# Shaping a minibinder against a MarR-type protein

A tyrosine, large and aromatic, stands on a helix of the site we are studying. The target is an HTH marR-type domain-containing protein from Lacticaseibacillus, possibly a single domain of it, and the binder is a 77-residue minibinder. No measured affinities support what follows; structures and outcomes alike are predictions.

Target sequence: MKKSIIRAMASADEFSRHIHSVPNTPLNATQLDILFNIASSVDAIRPSELAARMNVARPIITKGAAPLIDLGYLSKVPDANDGRSFTYAITRSGESLTAGLLGQQYYQNMDKLFEVLGKKKLNKLTRLLDEANAALR

Starting binder: SPNNPLFALAVYVAERFPDEEEEREFFRLFQKALDDPEEFDETKRELRELLEKNNLMTEAAQIFLSMLERYRRAQQQ

Computed backbone of the complex, before any changes:
């Protein structure tokens, strides 16, 4: 029936959004974006470079980074040639937080789904999704 | 060790490979990067190529490669 297909598509879309949602943490989305962008940089990064990378105004970076520095996840690294400029570097604690957030999202979602649905229902969901994907190829 | 952020990210990235043979190659290259500092730059390039070949140069993979480089630099100091 057309109604059952529309319901399935809406449910699948909502399910996809939940799986890709921001990890359960006291950090807001901007702070997580700052953290992940700095974590993906080998070298310390200037606030202006980070703002350009994230396509946001520099004050958004400065305001968002301050709590991450206060919590010890980022550090300011002064420029040896210009004492007024600095870069952000991820700390060891920040690296641990980043890895935990990425891993936690994956494992928490799996644990929740297994707890609620159980093995039989998860296997059925997989089969139905595989059949649907095959039909749409 | 299992609690090392670098190892945790390696496992997270590796689980996304569609082919078990390429997943094993990823771990082989990761171990080589840790064990062979003289070939690190080449091994990192091979890791990047393997990830790109499989469309796995995600945010997590970029963070993994950056963390691997920072780990290597810390061992040289």
């Amino acid at each position: 029936m057309k109604k059952s297909i529309i319901r399935a598509m809406a449910s699948a879309d909502e399910f996809s959004r939940h799986i890709h949602s921001v990890p359960n943490t006291p950090l807001n989305a901007t702070q997580l974006d700052i953290l992940f962008n700095i974590a993906s940089s080998v070298d310390a990064i200037r606030p202006s470079e980070l703002a350009a990378r994230m396509n946001v105004a520099r004050p958004i970076i400065t305001k968002g980074a301050a709590p991450l520095i206060d919590l010890g996840y980022l550090s300011k690294v002064p420029d040896a040639n210009d004492g007024r400029s600095f870069t952000y570097a991820i700390t060891r604690s920040g690296e641990s937080l980043t890895a935990g957030l990425l891993g936690q999202q994956y494992y928490q979602n799996m644990d929740k789904l297994f707890e609620v649905l159980g093995k039989k229902k998860l296997n059925k969901l997989t089969r139905l999704l595989d059949e649907a994907n095959a039909a749409l190829r | 060790s299992p609690n090392n952020p670098l190892f945790a990210l390696a496992v997270y990235v590796a689980e996304r490979f569609p082919d078990e043979e390429e997943e094993r190659e990823f771990f082989r290259l990761f171990q080589k990067a840790l064990d062979d500092p003289e070939e690190f730059d080449e091994t990192k390039r091979e890791l990047r190529e393997l990830l790109e070949k499989n469309n796995l140069m995600t945010e997590a993979a970029q963070i993994f490669l950056s963390m691997l480089e920072r780990y290597r630099r810390a061992q040289q100091q």

The binder's helix 1 lies along the target's helical stretch from Glu95 to Tyr106. Its helix 4 meets the target's Phe36, Ala39 and Ser40, and the loop from Ser41 to Asp43. Each mutant carries one substitution and is compared with the template, meaning the best design so far.

## 1. Ile63 to Val

Q: The binder's Ile63, on helix 4, packs against the target's Phe36, Ala39, Ser40 and Thr98. Is valine predicted to strengthen or weaken binding?

A: It is predicted to weaken it, and no reliable bound arrangement emerges. Valine keeps the branching but is one carbon shorter, which may leave a gap between the target's helices.

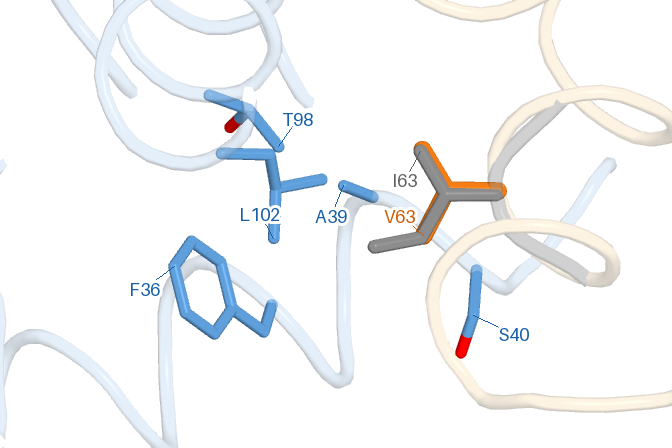
Ile63 to Val on the template's pose, with the old side chain gray, the new one orange, and target residues including Phe36 and Thr98 blue. Dashes in these pictures mark polar contacts in a single prediction; the text follows the consensus of the predictions, so the two can differ.

## 2. Arg16 to Gln

Q: On binder helix 1, Arg16 rests against the target's Tyr106. Is the glutamine mutant predicted to be the better binder here?

A: No, it is predicted to be worse, with an uncertain placement. Arginine can lay its long, charged side chain over an aromatic ring, and this particular template may depend on that.

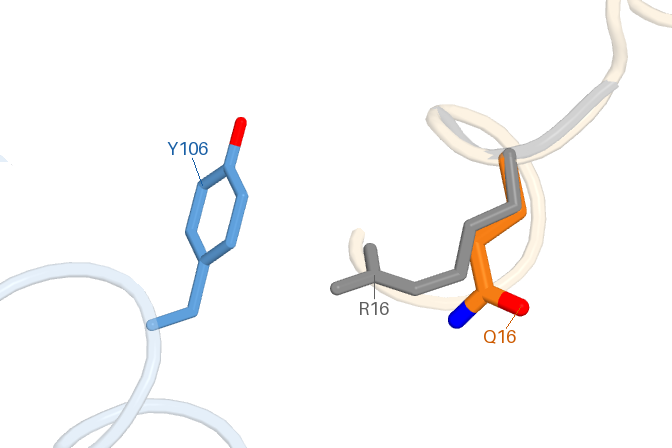
Arg16 to Gln on the template's pose, beside the target's Tyr106.

## 3. Arg70 to Trp

Q: Arg70 of binder helix 4 hydrogen-bonds to the target's backbone at Ala39 and Ser41, touches Ile90 and forms a salt bridge with Glu95. With tryptophan there, would the binder lose grip?

A: Yes, its grip is expected to loosen, and its position becomes unclear. A rigid, uncharged ring probably cannot replace a group that donates several hydrogen bonds while pairing with an acid.

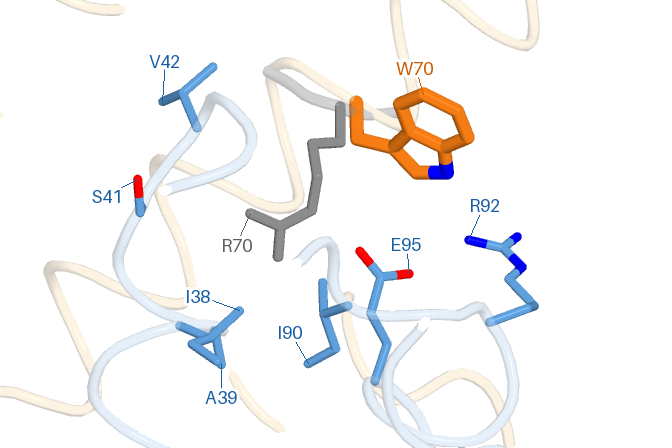
Arg70 to Trp on the template's pose, among the target's Ala39, Ser41, Ile90 and Glu95.

## 4. Leu9 to Tyr

Q: Leu9, on binder helix 1, sits against the target's Ala99 and Leu102. Is tyrosine something we would regret ordering?

A: Probably; predicted binding gets worse, with no convincing complex. This small nonpolar patch likely suits leucine better than a long ring tipped with a hydroxyl.

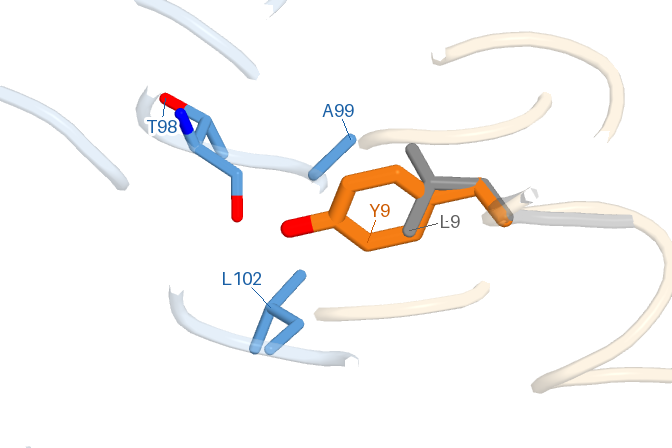
Leu9 to Tyr on the template's pose, near the target's Thr98, Ala99 and Leu102.

## 5. Ser66 to Val

Q: The binder's Ser66, on helix 4, hydrogen-bonds to the backbone of the target's Ser40 and nestles against Ser40 and Val42. Does valine affect binding?

A: It seems to: modelled binding weakens, and the docking is doubtful. Valine has no hydroxyl to make that bond, and its branch may crowd the loop.

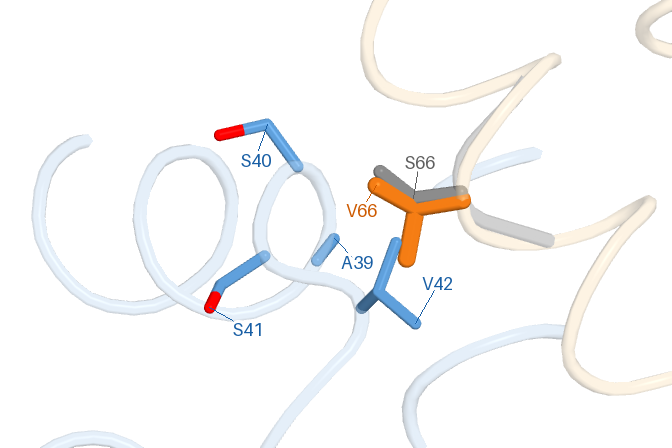
Ser66 to Val on the template's pose, beside the target's Ser40, Ser41 and Val42.

## 6. Glu69 to Asp

Q: Glu69 of binder helix 4 leans on the target's Val42. Can aspartate be regarded as beneficial?

A: No, it is predicted to be detrimental, leaving the binding mode unresolved. The charge is preserved, so the cause may be shorter reach or aspartate's poorer fit in a helix.

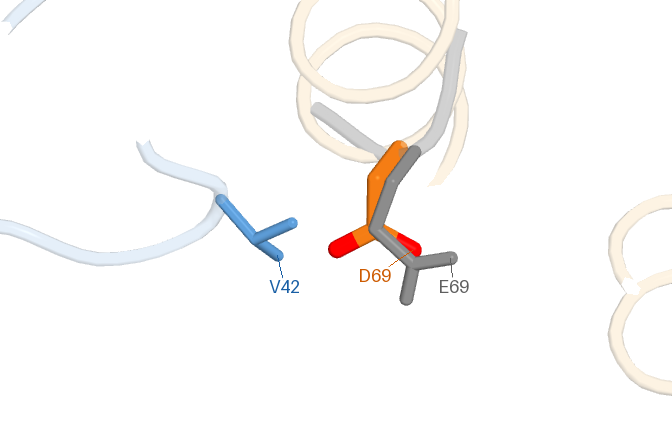
Glu69 to Asp, with the target's Val42.

## 7. Arg73 to Leu

Q: Further along binder helix 4, Arg73 forms a salt bridge with the target's Asp43. Is leucine predicted to strengthen or weaken binding?

A: The prediction is weaker binding, without a dependable pose. Leucine cannot pair with the loop's acid, which is the likely cost.

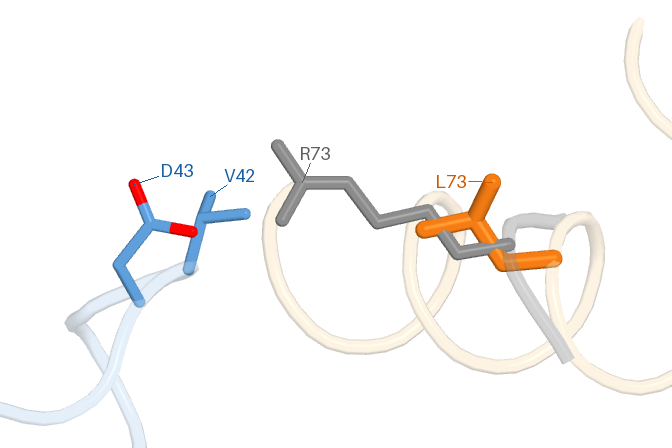
Arg73 to Leu on the template's pose, near the target's Val42 and Asp43.

## 8. Glu69 to Tyr

Q: The binder's Glu69 has the target's Val42 as its partner. Is a tyrosine mutant predicted to bind better?

A: No, it is predicted to bind worse, and it cannot be placed with confidence. A ring offers more surface, but may fit here less well than glutamate's flexible stem and charged tip.

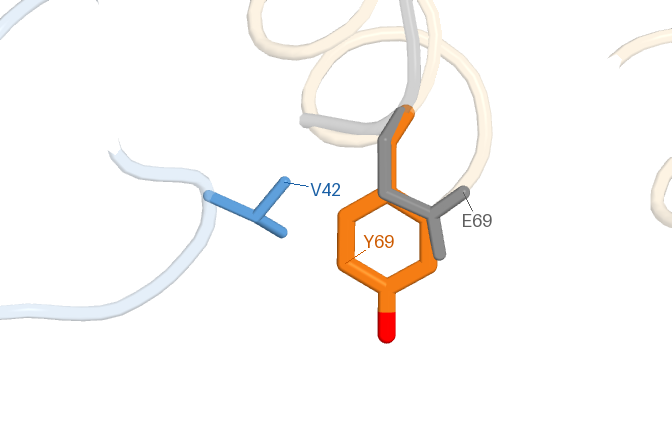
Glu69 to Tyr on the template's pose, beside the target's Val42.

## 9. Ile63 to Leu

Q: The binder's Ile63 touches the target's Phe36, Ala39, Ser40 and Thr98. Would its isomer, leucine, lose grip?

A: Yes, the computed grip loosens, and no trustworthy arrangement appears. Only the branch point moves, suggesting that this pocket selects for shape as well as hydrophobicity.

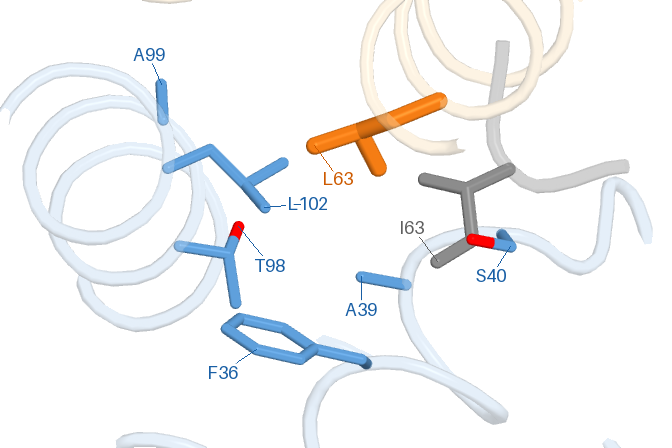
Ile63 to Leu, among the target's Phe36, Ala39, Ser40, Thr98 and Leu102.

## 10. Glu59 to Gln

Q: Glu59, on binder helix 4, packs against the target's Phe36. Would we regret ordering glutamine?

A: No, it improves predicted binding, and this mutant becomes the template. Gln59 still touches Phe36, so the contacts alone do not explain the gain. A neutral amide may sit more comfortably than a negative charge beside an aromatic ring.

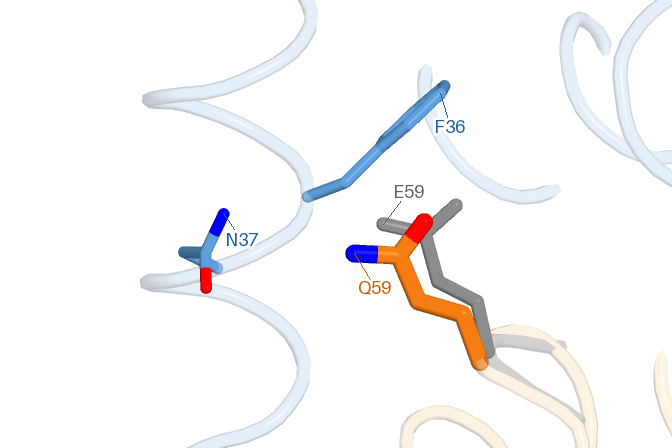
Glu59 to Gln, with the old binder laid onto the new pose, near the target's Phe36 and Asn37.

## 11. Ile63 to Gly

Q: In the Gln59 template, the binder's Ile63 still meets the target's Phe36, Ala39, Ser40 and Thr98. Does glycine affect binding?

A: It seems to: predicted binding weakens sharply, with no credible complex. Removing the side chain probably empties the pocket, and glycine may also loosen the helix.

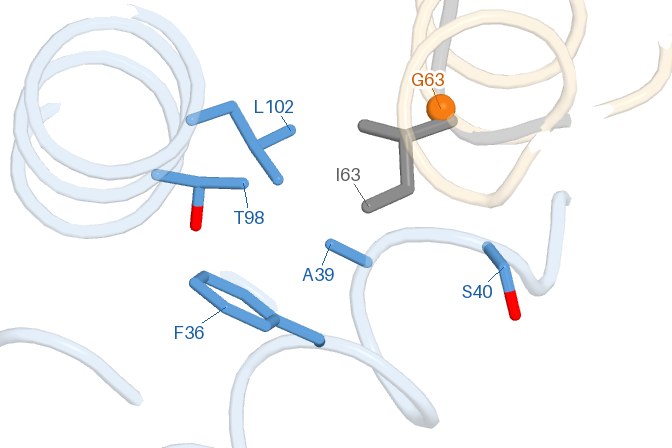
Ile63 to Gly on the template's pose, facing the target's Phe36, Ala39, Ser40 and Thr98.

## 12. Glu69 to Leu

Q: The binder's Glu69 lies against the target's nonpolar Val42. Can leucine be regarded as beneficial?

A: No, it is predicted to be strongly detrimental, and the placement is unreliable. The Val42 contact does not explain this. Since aspartate and tyrosine also fare worse, glutamate's length and charge may matter together, perhaps by steadying the binder's own Arg73, a helical turn away.

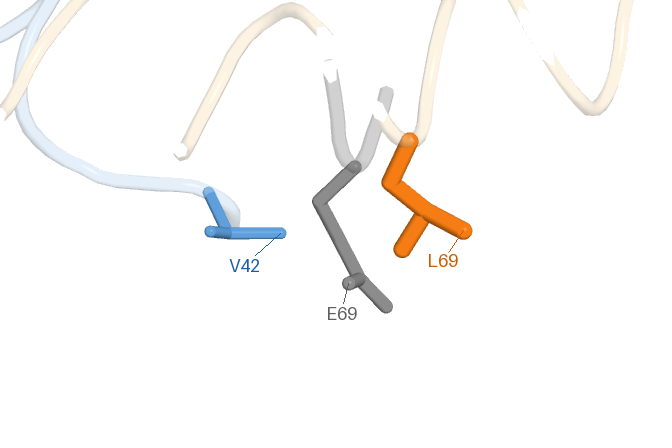
Glu69 to Leu on the template's pose, beside the target's Val42.

## 13. Met67 to Glu

Q: Met67, on binder helix 4, packs against the target's Glu95. Is glutamate predicted to strengthen or weaken binding?

A: It is predicted to weaken it greatly, and no clear docking results. One acid would face another, so repulsion probably adds to the loss of methionine's packing.

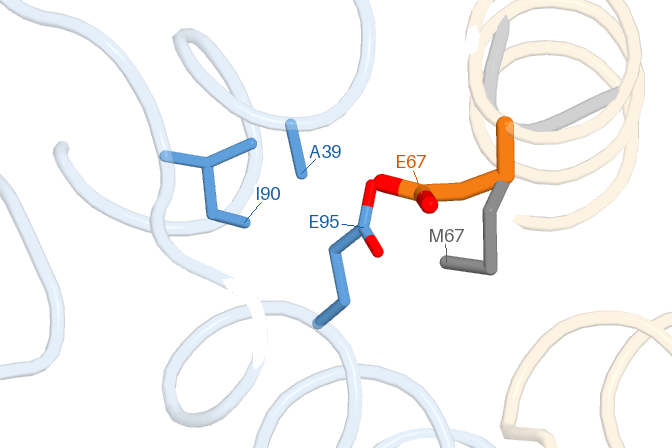
Met67 to Glu on the template's pose, near the target's Ala39, Ile90 and Glu95.

## 14. Met67 to Leu

Q: Is the binder predicted to do better if leucine replaces Met67 at that contact with the target's Glu95?

A: No, it is predicted to do worse. The binder shifts, and Leu67 only grazes the target's Ser96 and Ala99. The binder's Pro2 and Leu9 pick up contacts with the target's Tyr107 and Ala99, respectively, without making up the loss. Methionine's slender, unbranched reach seems to matter alongside its neutrality.

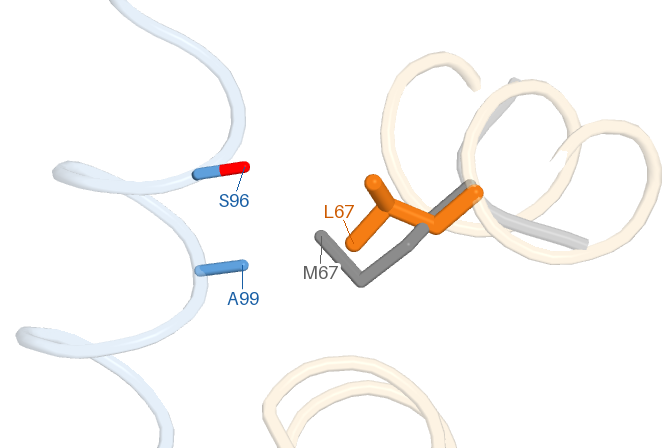
Met67 to Leu, with the old binder laid onto the new pose, near the target's Ser96 and Ala99.

## 15. Arg16 to Gln

Q: In the Gln59 template, Arg16 of binder helix 1 has no consistent contact with the target. With glutamine there, would the binder lose grip?

A: No, its grip is predicted to tighten, and the template now carries Gln16 and Gln59. Gln16 finds no lasting partner either, and the binder's Leu9 loses touch with the target's Leu102, so the contacts leave the gain unexplained. This same substitution hurts the starting design, where Arg16 touches Tyr106; its effect apparently depends on the background.

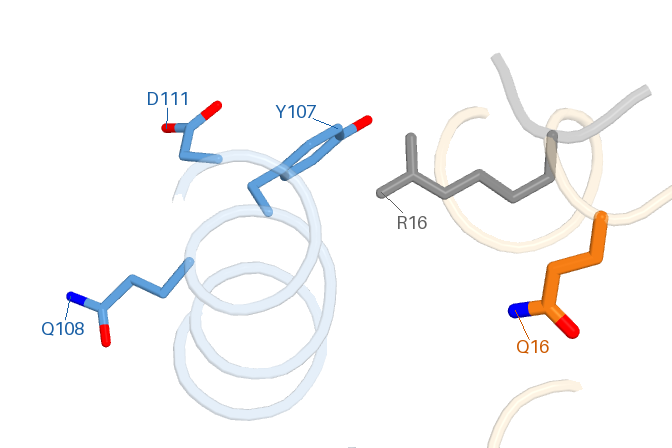
Arg16 to Gln, with the target's Tyr107, Gln108 and Asp111.

## 16. Gln62 to Arg

Q: Gln62, on binder helix 4, just brushes the target's Ser40. Is arginine something we would regret ordering?

A: Not really; predicted binding is about the same, and the template keeps Gln62. Arg62 also only skims Ser40, so this position probably lies too far out for the added charge to count.

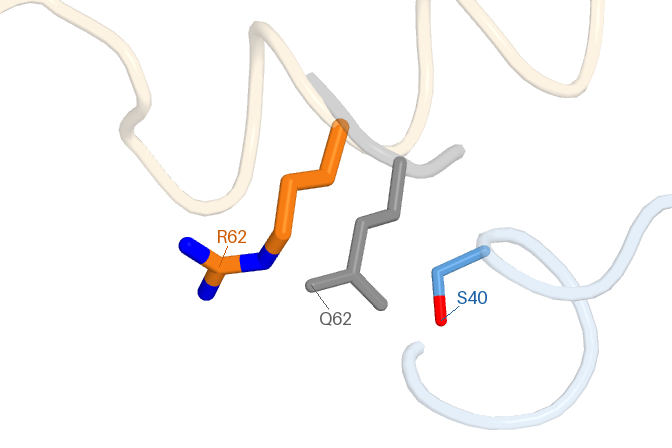
Gln62 to Arg, near the target's Ser40.

## 17. Tyr12 to Ile

Q: On binder helix 1, Tyr12 now packs against the target's Leu102 and Tyr106. Does isoleucine affect binding?

A: It seems to: predicted binding improves, and Ile12 joins the template. It touches the target's Gly103, Tyr106 and Tyr107. The binder's Leu9 regains the target's Leu102, and its Arg73 adds a contact with Val42. Glycine leaves a hollow on a helix surface, and compact isoleucine may settle there more closely than tyrosine.

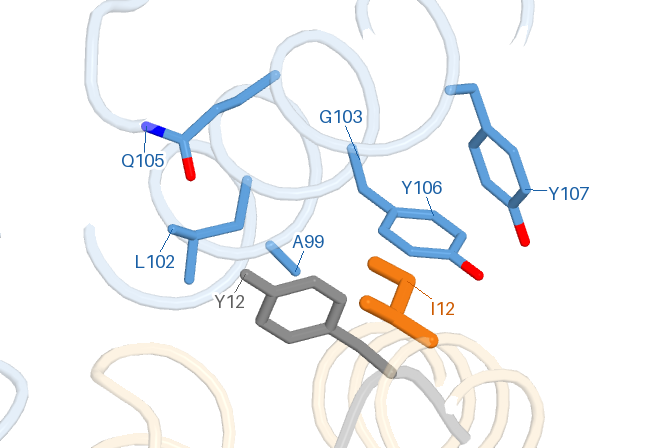
Tyr12 to Ile, among the target's Leu102, Gly103, Tyr106 and Tyr107.

## 18. Ile63 to Arg

Q: The binder's Ile63 now contacts the target's Leu102 as well as Phe36, Ala39, Ser40 and Thr98. Can arginine be regarded as beneficial?

A: No, it is predicted to be highly detrimental, with no well-defined pose. A long, charged side chain likely overfills this largely nonpolar pocket and is costly to bury.

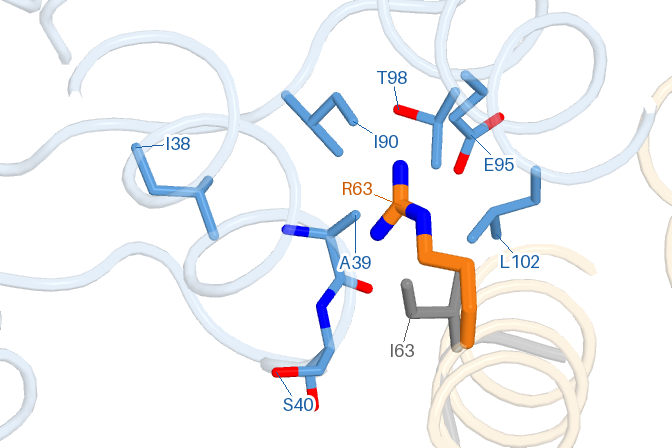
Ile63 to Arg on the template's pose, among the target's Ala39, Ser40, Glu95, Thr98 and Leu102.

## What this target wants

The best design combines Glu59 to Gln, Arg16 to Gln and Tyr12 to Ile. It is predicted to bind far better than the start, and its interface is confidently modelled.

Final binder: SPNNPLFALAVIVAEQFPDEEEEREFFRLFQKALDDPEEFDETKRELRELLEKNNLMTQAAQIFLSMLERYRRAQQQ

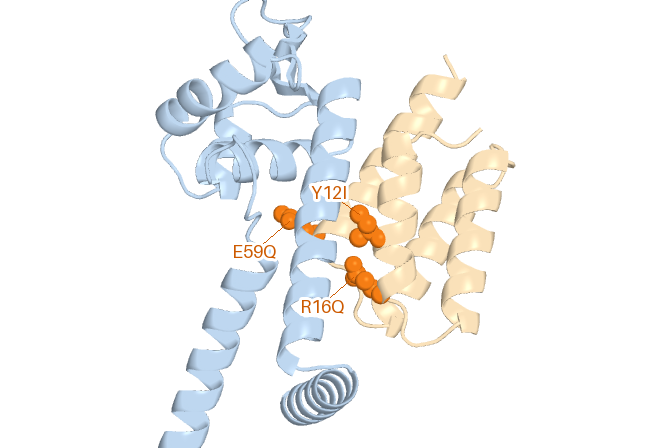
The final complex, with the target pale blue, the binder pale orange, and side chains that differ from the start as orange spheres.

On binder helix 1, the predictions favor aliphatic side chains over tyrosine: Leu9 against the target's Ala99 and Leu102, and Ile12 against Gly103, Tyr106 and Tyr107. Gln16, which touches the target's Tyr106 in the final model, is preferred only in the background containing Gln59. The binder's Pro5 packs on Glu95 and Ser96, and its Glu15 packs on both target tyrosines and hydrogen-bonds to Tyr107, though neither position is tested.

On binder helix 4, the predictions favor neutral Gln59 beside the target's Phe36, isoleucine specifically at 63, and flexible Met67 against Glu95. The target's loop calls for polar partners: Ser66 and Arg70 for backbone hydrogen bonds, Glu69 beside Val42, and Arg73 for Asp43, with Arg70 also bridging to Glu95. Binder position 62 accepts glutamine or arginine.

The predictions argue against reshaping or charging position 63, placing an acid or leucine at 67, shortening Glu69, and trading the polar side chains along the loop for hydrophobic ones.